Student: How does a small helical protein hold on to a surface where greasy side chains sit among charged ones? That is the problem at this site on a cytidine deaminase from the Bacteria candidate phyla, and the binder has 79 residues to solve it with.

Target: MVTDLELKYLIEKAKLARENAFVPRSSHKVGACILTEDGEYFEGCNVESIISGLGTCAERAAIDHAVIHGKYNFKALVSFDAKINFPCGACLQYLLEFYQVSEKEITIISADMEGNIKTNSLFELQPHGYLTENNLDSLKSYKDKM

Starting binder: SKFIERAWYEVRDRALELLKERDGNGNLSAATIKRIKNLFDTLVYFVKEDDDSLDYDDVIEKFIEENGLSKYFTLADLQ

In silico complex, binder last:
């Protein structure tokens, strides 16, 4: 699944990305990094807005970062925080849609500043998430695009 | 270091597994070469973090030679 090499690099990228978080409201910095099935890394950090509907979590930013580079098949995502924390339900639901693209489960990893690491499957964290039947053929057409 | 030593063998094993994948003509696909290259790039990142004087190409050539991979591809195939 995720090798020790891949895990270490994911955490390092997420940790570095965390330092650029835009958090004028909360001061709570989060970094993330997603690993594609073909072995590429795309990091993100949270970006707050004074307008509640405009902010973006680190995990969402990492996923969108990969998508703008044409990557749709994901192997693992790391979230890096001061203490172990998990992606929010919205980010987990977003990842479920990409699971419907790849038909491969995504490993979710939480890491912190003290060196603690926790690993879960996407379904362990979101066992009752929404799986769409609408546009399923269109979603699956992205599986072969990488 | 112990991490780099473990990573060296881990990358070898993963590359050998990927090398079992062939297209319908029995050839290594460009996608497979890319996956192997990405593994090698990640390994070299940590090798050079440990010793920044090392050259990328020299590390990869050594890796290919030590692990018997030259019968499958060369450094040029990863470029």
């Amino acid at each position: 699944m995720v090798t020790d090499l891949e895990l270490k690099y994911l955490i390092e990228k997420a940790k570095l990305a965390r330092e650029n978080a835009f958090v004028p409201r909360s001061s709570h910095k989060v970094g993330a990094c997603i690993l594609t099935e073909d072995g590429e890394y795309f990091e993100g950090c949270n970006v707050e807005s004074i307008i509640s509907g405009l902010g973006t979590c680190a995990e969402r930013a990492a996923i969108d970062h990969a998508v703008i580079h044409g990557k749709y098949n994901f192997k693992a995502l790391v979230s890096f925080d001061a203490k172990i924390n998990f992606p929010c339900g919205a980010c987990l639901q977003y990842l479920l849609e990409f699971y419907q693209v790849s038909e491969k489960e995504i490993t979710i990893i939480s890491a912190d500043m003290e060196g603690n690491i926790k690993t879960n499957s996407l379904f362990e964290l979101q066992p009752h998430g929404y799986l769409t039947e609408n546009n399923l053929d269109s979603l699956k057409s992205y599986k072969d695009k990488m | 270091s112990k991490f780099i030593e473990r990573a060296w063998y881990e990358v070898r094993d993963r590359a050998l597994e990927l090398l079992k994948e062939r297209d319908g003509n029995g050839n290594l696909s460009a996608a497979t070469i890319k996956r192997i290259k990405n593994l090698f790039d990640t390994l070299v990142y940590f090798v050079k973090e440990d010793d920044d004087s090392l050259d990328y190409d020299d590390v990869i050539e050594k890796f290919i030679e030590e692990n018997g991979l030259s019968k499958y591809f060369t450094l040029a195939d990863l470029q």

Tutor: All structures and outcomes here come from calculation rather than measurement. One target helix presents Leu5, Lys8, Tyr9 and Glu12, and beside it runs a stretch from Asp38 to Tyr41. The binder meets these with its first two helices. Each mutant is built on the best design so far, the incumbent, and compared with it.

Student: What happens with Tyr45→Phe, Phe46→Arg and Glu49→Lys, all in the binder's second helix?

Tutor: Predicted binding is much weaker, with no reliable pose. In the incumbent, Tyr45 hydrogen-bonds to the target's Glu12, and Phe46 lies against its Leu5, Lys8 and Tyr9. Losing the hydroxyl and putting a charge on that greasy patch may outweigh any relief from removing Glu49, which sits near the similarly charged Glu12.

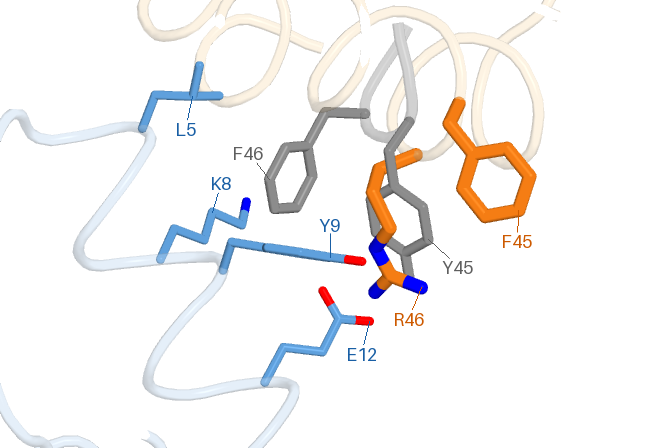
Phe46→Arg and Tyr45→Phe overlaid on the earlier pose, with old side chains gray, new ones orange, and the target's Leu5, Lys8, Tyr9 and Glu12 blue. Here and below, any dashes link polar atoms that lie close in one sampled model; only those that persist from model to model count as bonds in the text.

Student: And Leu43→Glu, Tyr45→Arg and Phe46→Met, in the same helix?

Tutor: Again predicted binding is far weaker, and no dependable pose emerges. Both rings that cover the target's Tyr9 are gone, and Leu43, which grazes its Leu5, becomes an acid. Any of these could be responsible.

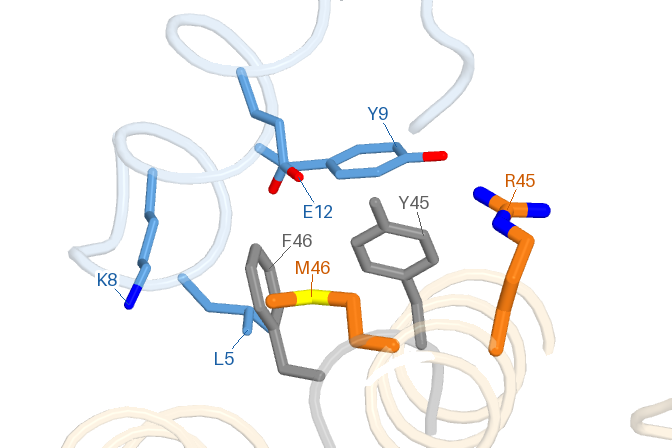
Phe46→Met and Tyr45→Arg overlaid on the earlier pose, by the target's Leu5, Lys8, Tyr9 and Glu12.

Student: What about Glu10→Tyr in the first helix with Asn38→Trp in the second?

Tutor: This mutant has much weaker predicted binding and cannot be placed with confidence. The incumbent's Glu10 hydrogen-bonds to the target backbone at Asp4 and Leu5, and its Asn38 does so at the target's Asp38. Bulky rings may fit poorly where polar groups approach the backbone so closely.

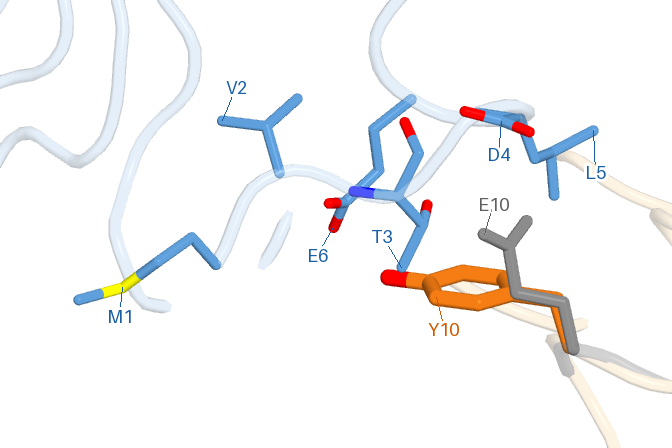
Glu10→Tyr overlaid on the earlier pose, near the target's Thr3, Asp4 and Leu5.

Student: How do Ile33→Val and Thr42→Pro fare, both in the second helix?

Tutor: Predicted binding is stronger, so this becomes the incumbent. Position 33 has no lasting target contact, while Pro42 rests on the target's Leu5 and Tyr9 as threonine does. The pose shifts, and the binder's Phe3 leaves the target's Leu5 and Lys8. Proline's nonpolar ring may suit the patch despite its usual cost to a helix, but its effect is not isolated.

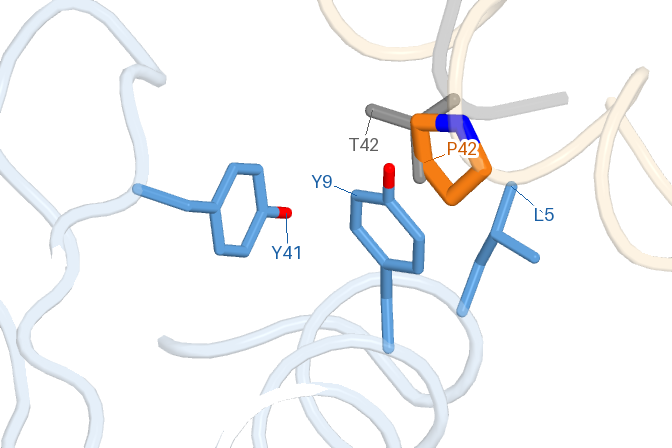
Thr42→Pro beside the target's Leu5, Tyr9 and Tyr41.

Student: What of Glu49→Arg in the second helix and Val59→Leu in the third?

Tutor: They leave predicted binding weaker. Arg49 removes an acid near the target's Glu12 but finds no steady partner, and position 59 has none before or after. The contacts don't explain the loss.

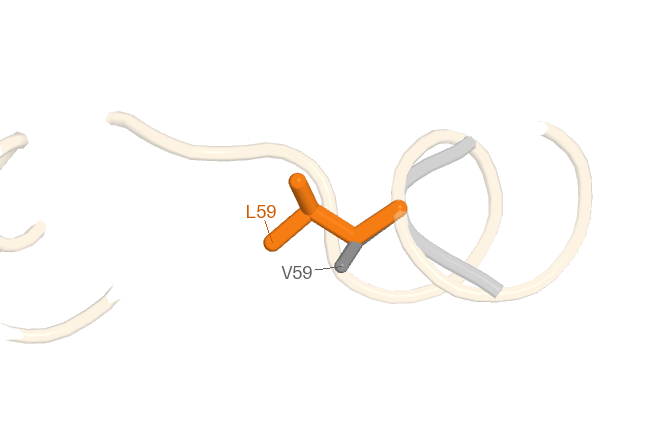
Val59→Leu, with no target residue near enough to draw.

Student: Suppose Trp8→Phe, Leu39→Ala and Val59→Leu, one in each helix?

Tutor: Predicted binding is weaker. Alanine gives up Leu39's contact with the target's Glu6, and the other two positions make no stable target contact. The binder's Pro42 gains the target's Tyr41, but its Glu66 now sits near the target's Asp4. Lost packing or that repulsion could contribute.

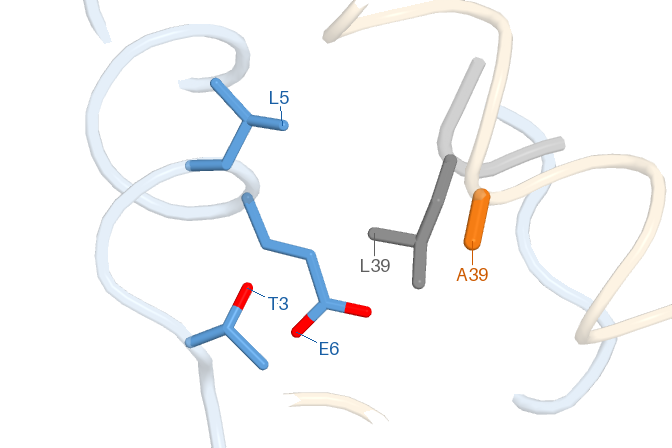
Leu39→Ala near the target's Thr3, Leu5 and Glu6.

Student: And Arg14→Gln in the first helix with Lys62→Glu in the third?

Tutor: With stronger predicted binding, this mutant takes over as incumbent. Neither old residue holds the target steadily, and of the new ones only Gln14 brushes it, at Thr3 and Glu6. The pose moves, however: the binder's Phe3 returns to the target's Leu5 and Lys8, and its Ala7 settles on Leu5. That packing may explain the gain, although the binder's Lys34 stops resting on the target's Asp38.

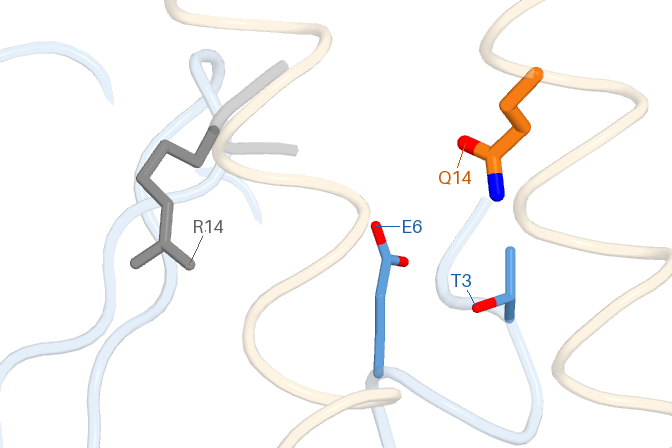
Arg14→Gln, with the old binder overlaid on the new pose, near the target's Thr3 and Glu6.

Student: What about Trp8→Phe in the first helix, Asp41→Lys in the second and Asp51→Pro in the following loop?

Tutor: Predicted binding is stronger, and all three are carried forward. Asp41 only skims the target's Tyr9, and no new side chain makes a lasting contact. The binder's Glu49 no longer sits by the target's Glu12, but a hydrogen bond from its Glu10 to the target's Thr3 also goes. Shedding two acids may help against this acidic surface, though the contacts offer no clear cause.

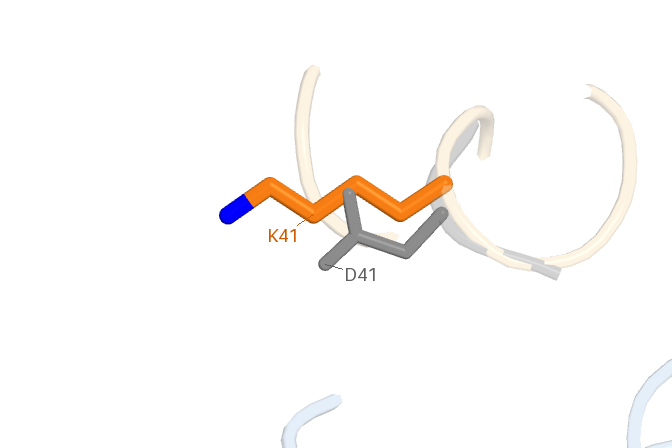
Asp41→Lys, with no target residue close enough to show.

Student: Leu75→Val and Ala76→Lys, in the binder's tail?

Tutor: Predicted binding is essentially unchanged, so the incumbent stays. Neither position engages the target, before or after.

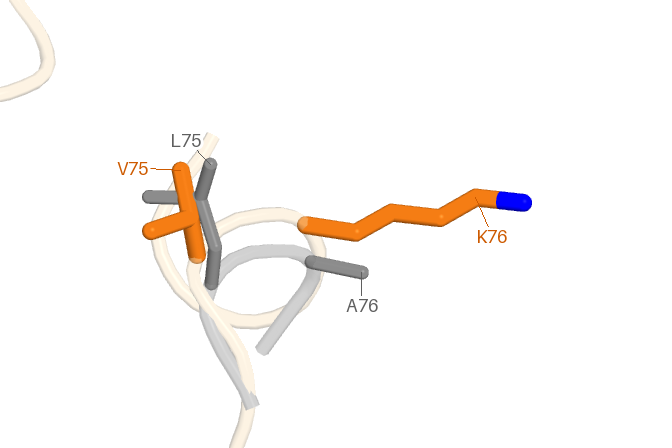
Leu75→Val and Ala76→Lys, with no target residue within drawing range.

Student: How about Ile4→Thr in the first helix and Tyr45→Trp in the second?

Tutor: The pair gives weaker predicted binding. Trp45 covers the target's Lys8 as well as Tyr9 and Glu12, but tyrosine's hydrogen bond to Glu12 disappears, and the binder's Phe46 loses Tyr9. The larger ring may disturb its neighbor. Position 4 has no steady target contact, yet could matter through the fold.

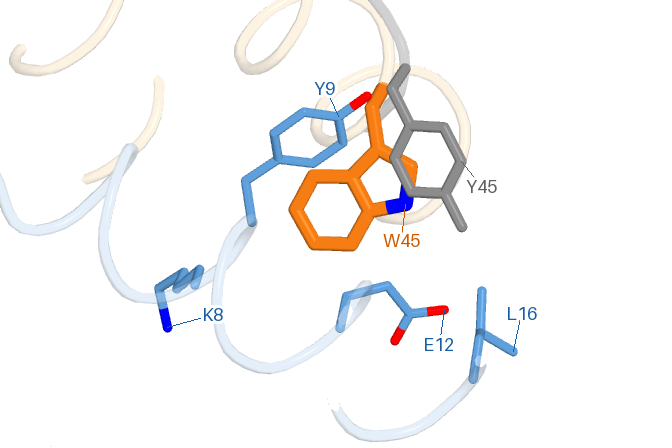
Tyr45→Trp with the target's Lys8, Tyr9, Glu12 and Leu16.

Student: What if Pro42→Thr restores the original residue, alongside Phe46→Leu one turn on?

Tutor: Predicted binding becomes much weaker. Both positions keep their partners, including the target's Leu5 and Tyr9. However, the binder's Phe3 loses Leu5, and its Tyr45 loses the hydrogen bond to the target's Glu12. The shapes at 42 and 46 may help seat the rest of the interface.

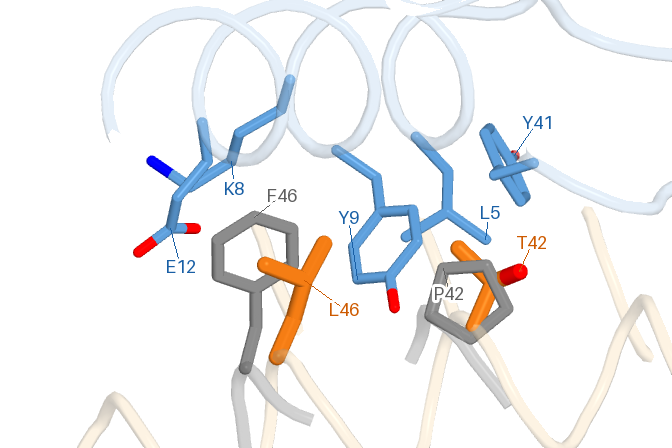
Phe46→Leu and Pro42→Thr against the target's Leu5, Lys8, Tyr9, Glu12 and Tyr41.

Student: And Phe3→Leu in the first helix with Asn38→Arg in the second?

Tutor: Far weaker predicted binding results. Arg38 forms salt bridges with the target's Asp38 and Glu40, but it forfeits asparagine's backbone hydrogen bond and approaches the target's positive Lys71, while the binder's Lys34 loses its bridge to Glu40. Leu3 keeps only the target's Lys8, where phenylalanine also reaches Asp4 and Leu5. The new charge pairs apparently cannot repay these losses.

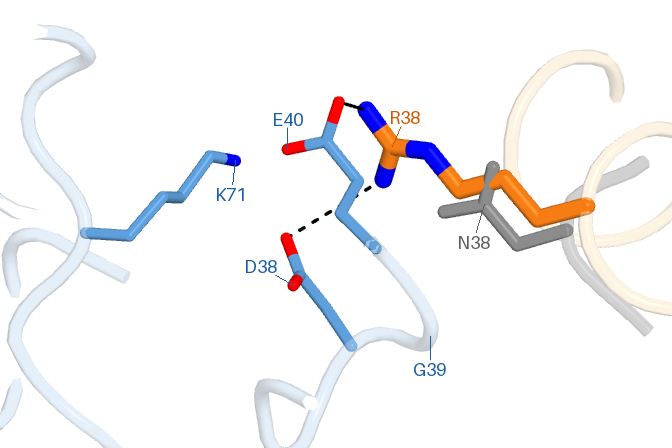
Asn38→Arg among the target's Asp38, Gly39, Glu40 and Lys71.

Student: What do Arg35→Gln and Leu39→Thr do in the second helix?

Tutor: They make predicted binding weaker. Gln35 drops arginine's faint contact with the target's Asp38, while Thr39 grazes the target's Leu5 as leucine does. Such small contact changes explain little; threonine may simply support the helix less well.

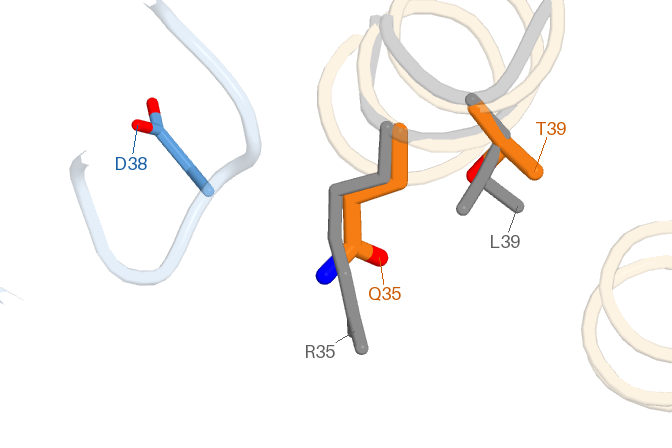
Leu39→Thr and Arg35→Gln, with the target's Asp38.

Student: What about Ala7→Gly in the first helix and Asn38→Gln in the second?

Tutor: Predicted binding is much weaker. Without its methyl group, position 7 hardly reaches the target's Leu5. Gln38 lies against the target's Gly39 and Glu40 but misses the backbone hydrogen bond to its Asp38, perhaps because the amide extends one carbon too far.

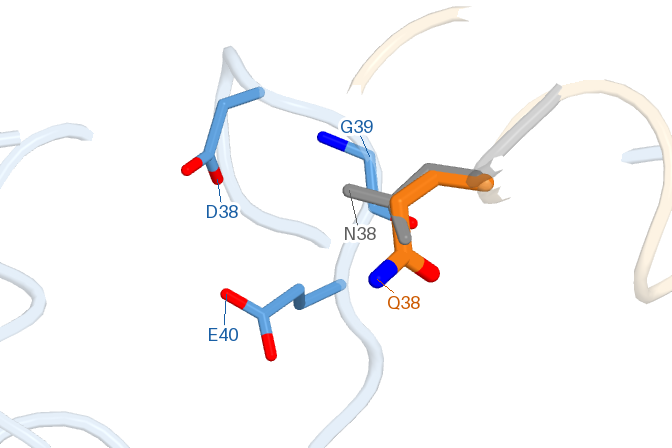
Asn38→Gln beside the target's Asp38, Gly39 and Glu40.

Student: And Glu10→Tyr in the first helix with Tyr45→Asp in the second?

Tutor: Here predicted binding is weaker. Tyr10 removes an acid near the target's Asp4 and rests on its Thr3. Asp45 touches and hydrogen-bonds to the target's Tyr9, but loses tyrosine's hold on Glu12, which again has the binder's Glu49 nearby. Trading a ring for an acid there plausibly hurts.

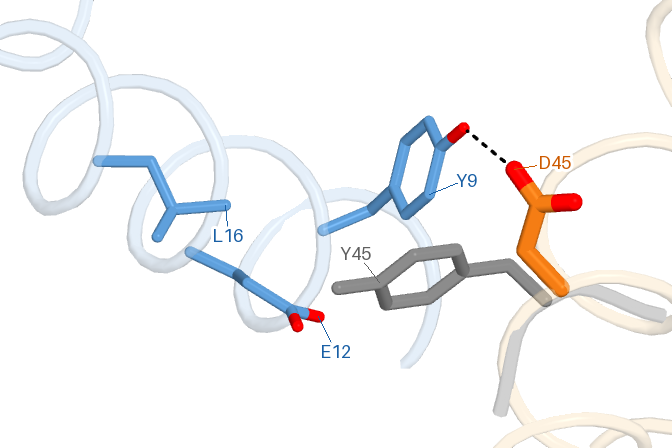
Tyr45→Asp near the target's Tyr9, Glu12 and Leu16.

Student: How do Leu39→Pro and Tyr45→Arg fare in the second helix?

Tutor: Predicted binding is far weaker. Arg45 makes a salt bridge with the target's Glu12 but gives up tyrosine's packing on Tyr9, and the binder's Lys34 loses the target's Glu40. Pro39 still skims the target's Leu5, but a second proline may distort this helix, so arginine cannot take sole blame.

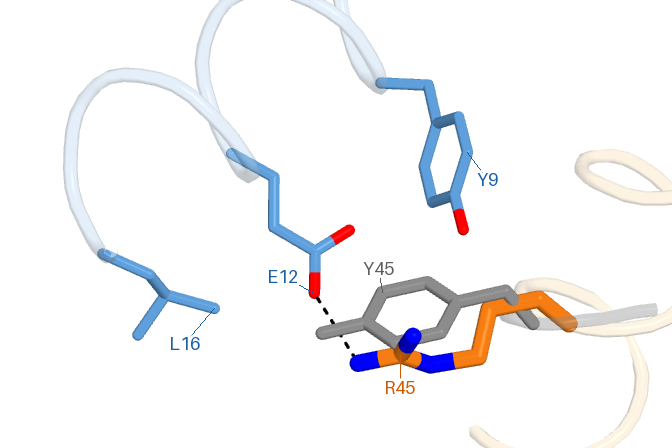
Tyr45→Arg near the target's Tyr9, Glu12 and Leu16.

Student: What of Phe3→Trp in the first helix, with Lys34→Tyr and Asn38→Ser in the second?

Tutor: This mutant's predicted binding is much weaker. Trp3 retains the target's Lys8 but loses Asp4 and Leu5. Tyr34 rests on the target's Asp38 and Glu40, with a hydrogen bond to Glu40 replacing the salt bridge. Ser38 still touches the target's Gly39 but seems too short for the backbone hydrogen bond.

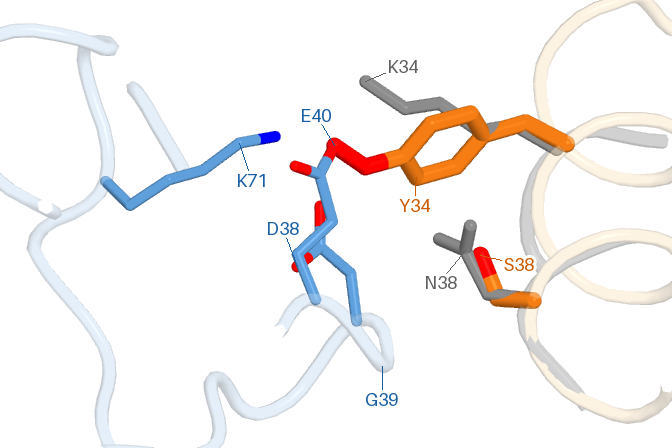
Lys34→Tyr and Asn38→Ser by the target's Asp38, Gly39, Glu40 and Lys71.

Student: And Ala7→Gly in the first helix with Pro42→Ser in the second?

Tutor: Predicted binding is much weaker, without a trustworthy pose. The incumbent's Ala7 and Pro42 both press on the target's Leu5, with Pro42 also meeting its Tyr9 and Tyr41. Glycine and serine probably offer too little nonpolar surface.

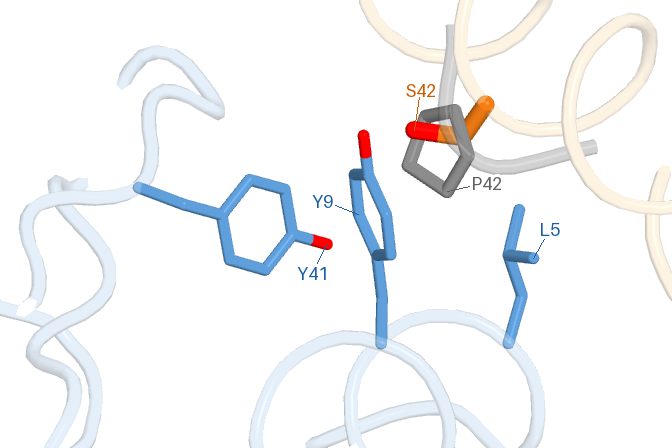
Pro42→Ser overlaid on the earlier pose, by the target's Leu5, Tyr9 and Tyr41.

Student: Which design comes out best overall?

Tutor: The one carrying Trp8→Phe, Arg14→Gln, Ile33→Val, Asp41→Lys, Thr42→Pro, Asp51→Pro and Lys62→Glu. Its predicted binding is far stronger than the starting binder's, and its interface is modelled with confidence. Of those replacements, only Pro42 packs steadily on the target.

Final binder: SKFIERAFYEVRDQALELLKERDGNGNLSAATVKRIKNLFKPLVYFVKEDPDSLDYDDVIEEFIEENGLSKYFTLADLQ

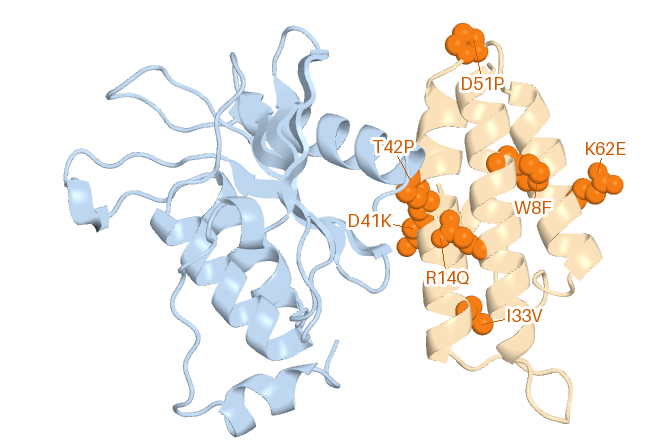
The whole final complex, with the target pale blue, the binder pale orange, and side chains that differ from the start as orange spheres.

Student: So what does this target want from a binder?

Tutor: The predictions favor a fitted nonpolar cover for the target's Leu5, Lys8 and Tyr9, made from the binder's Phe3 and Phe46 rings, small Ala7 and compact Pro42. Around it they favor three polar anchors: the binder's Tyr45, which packs on the target's Tyr9 and hydrogen-bonds to its Glu12; Asn38, whose short amide reaches the backbone of the target's Asp38; and Lys34, paired with the target's Glu40.

They disfavor mutants that resize those rings, strip the methyl from position 7, put charge into the cover, or trade the anchors at 38 and 45 for salt bridges. Since replacements always come in groups, each preference is an inference about a position whose effect is never seen alone.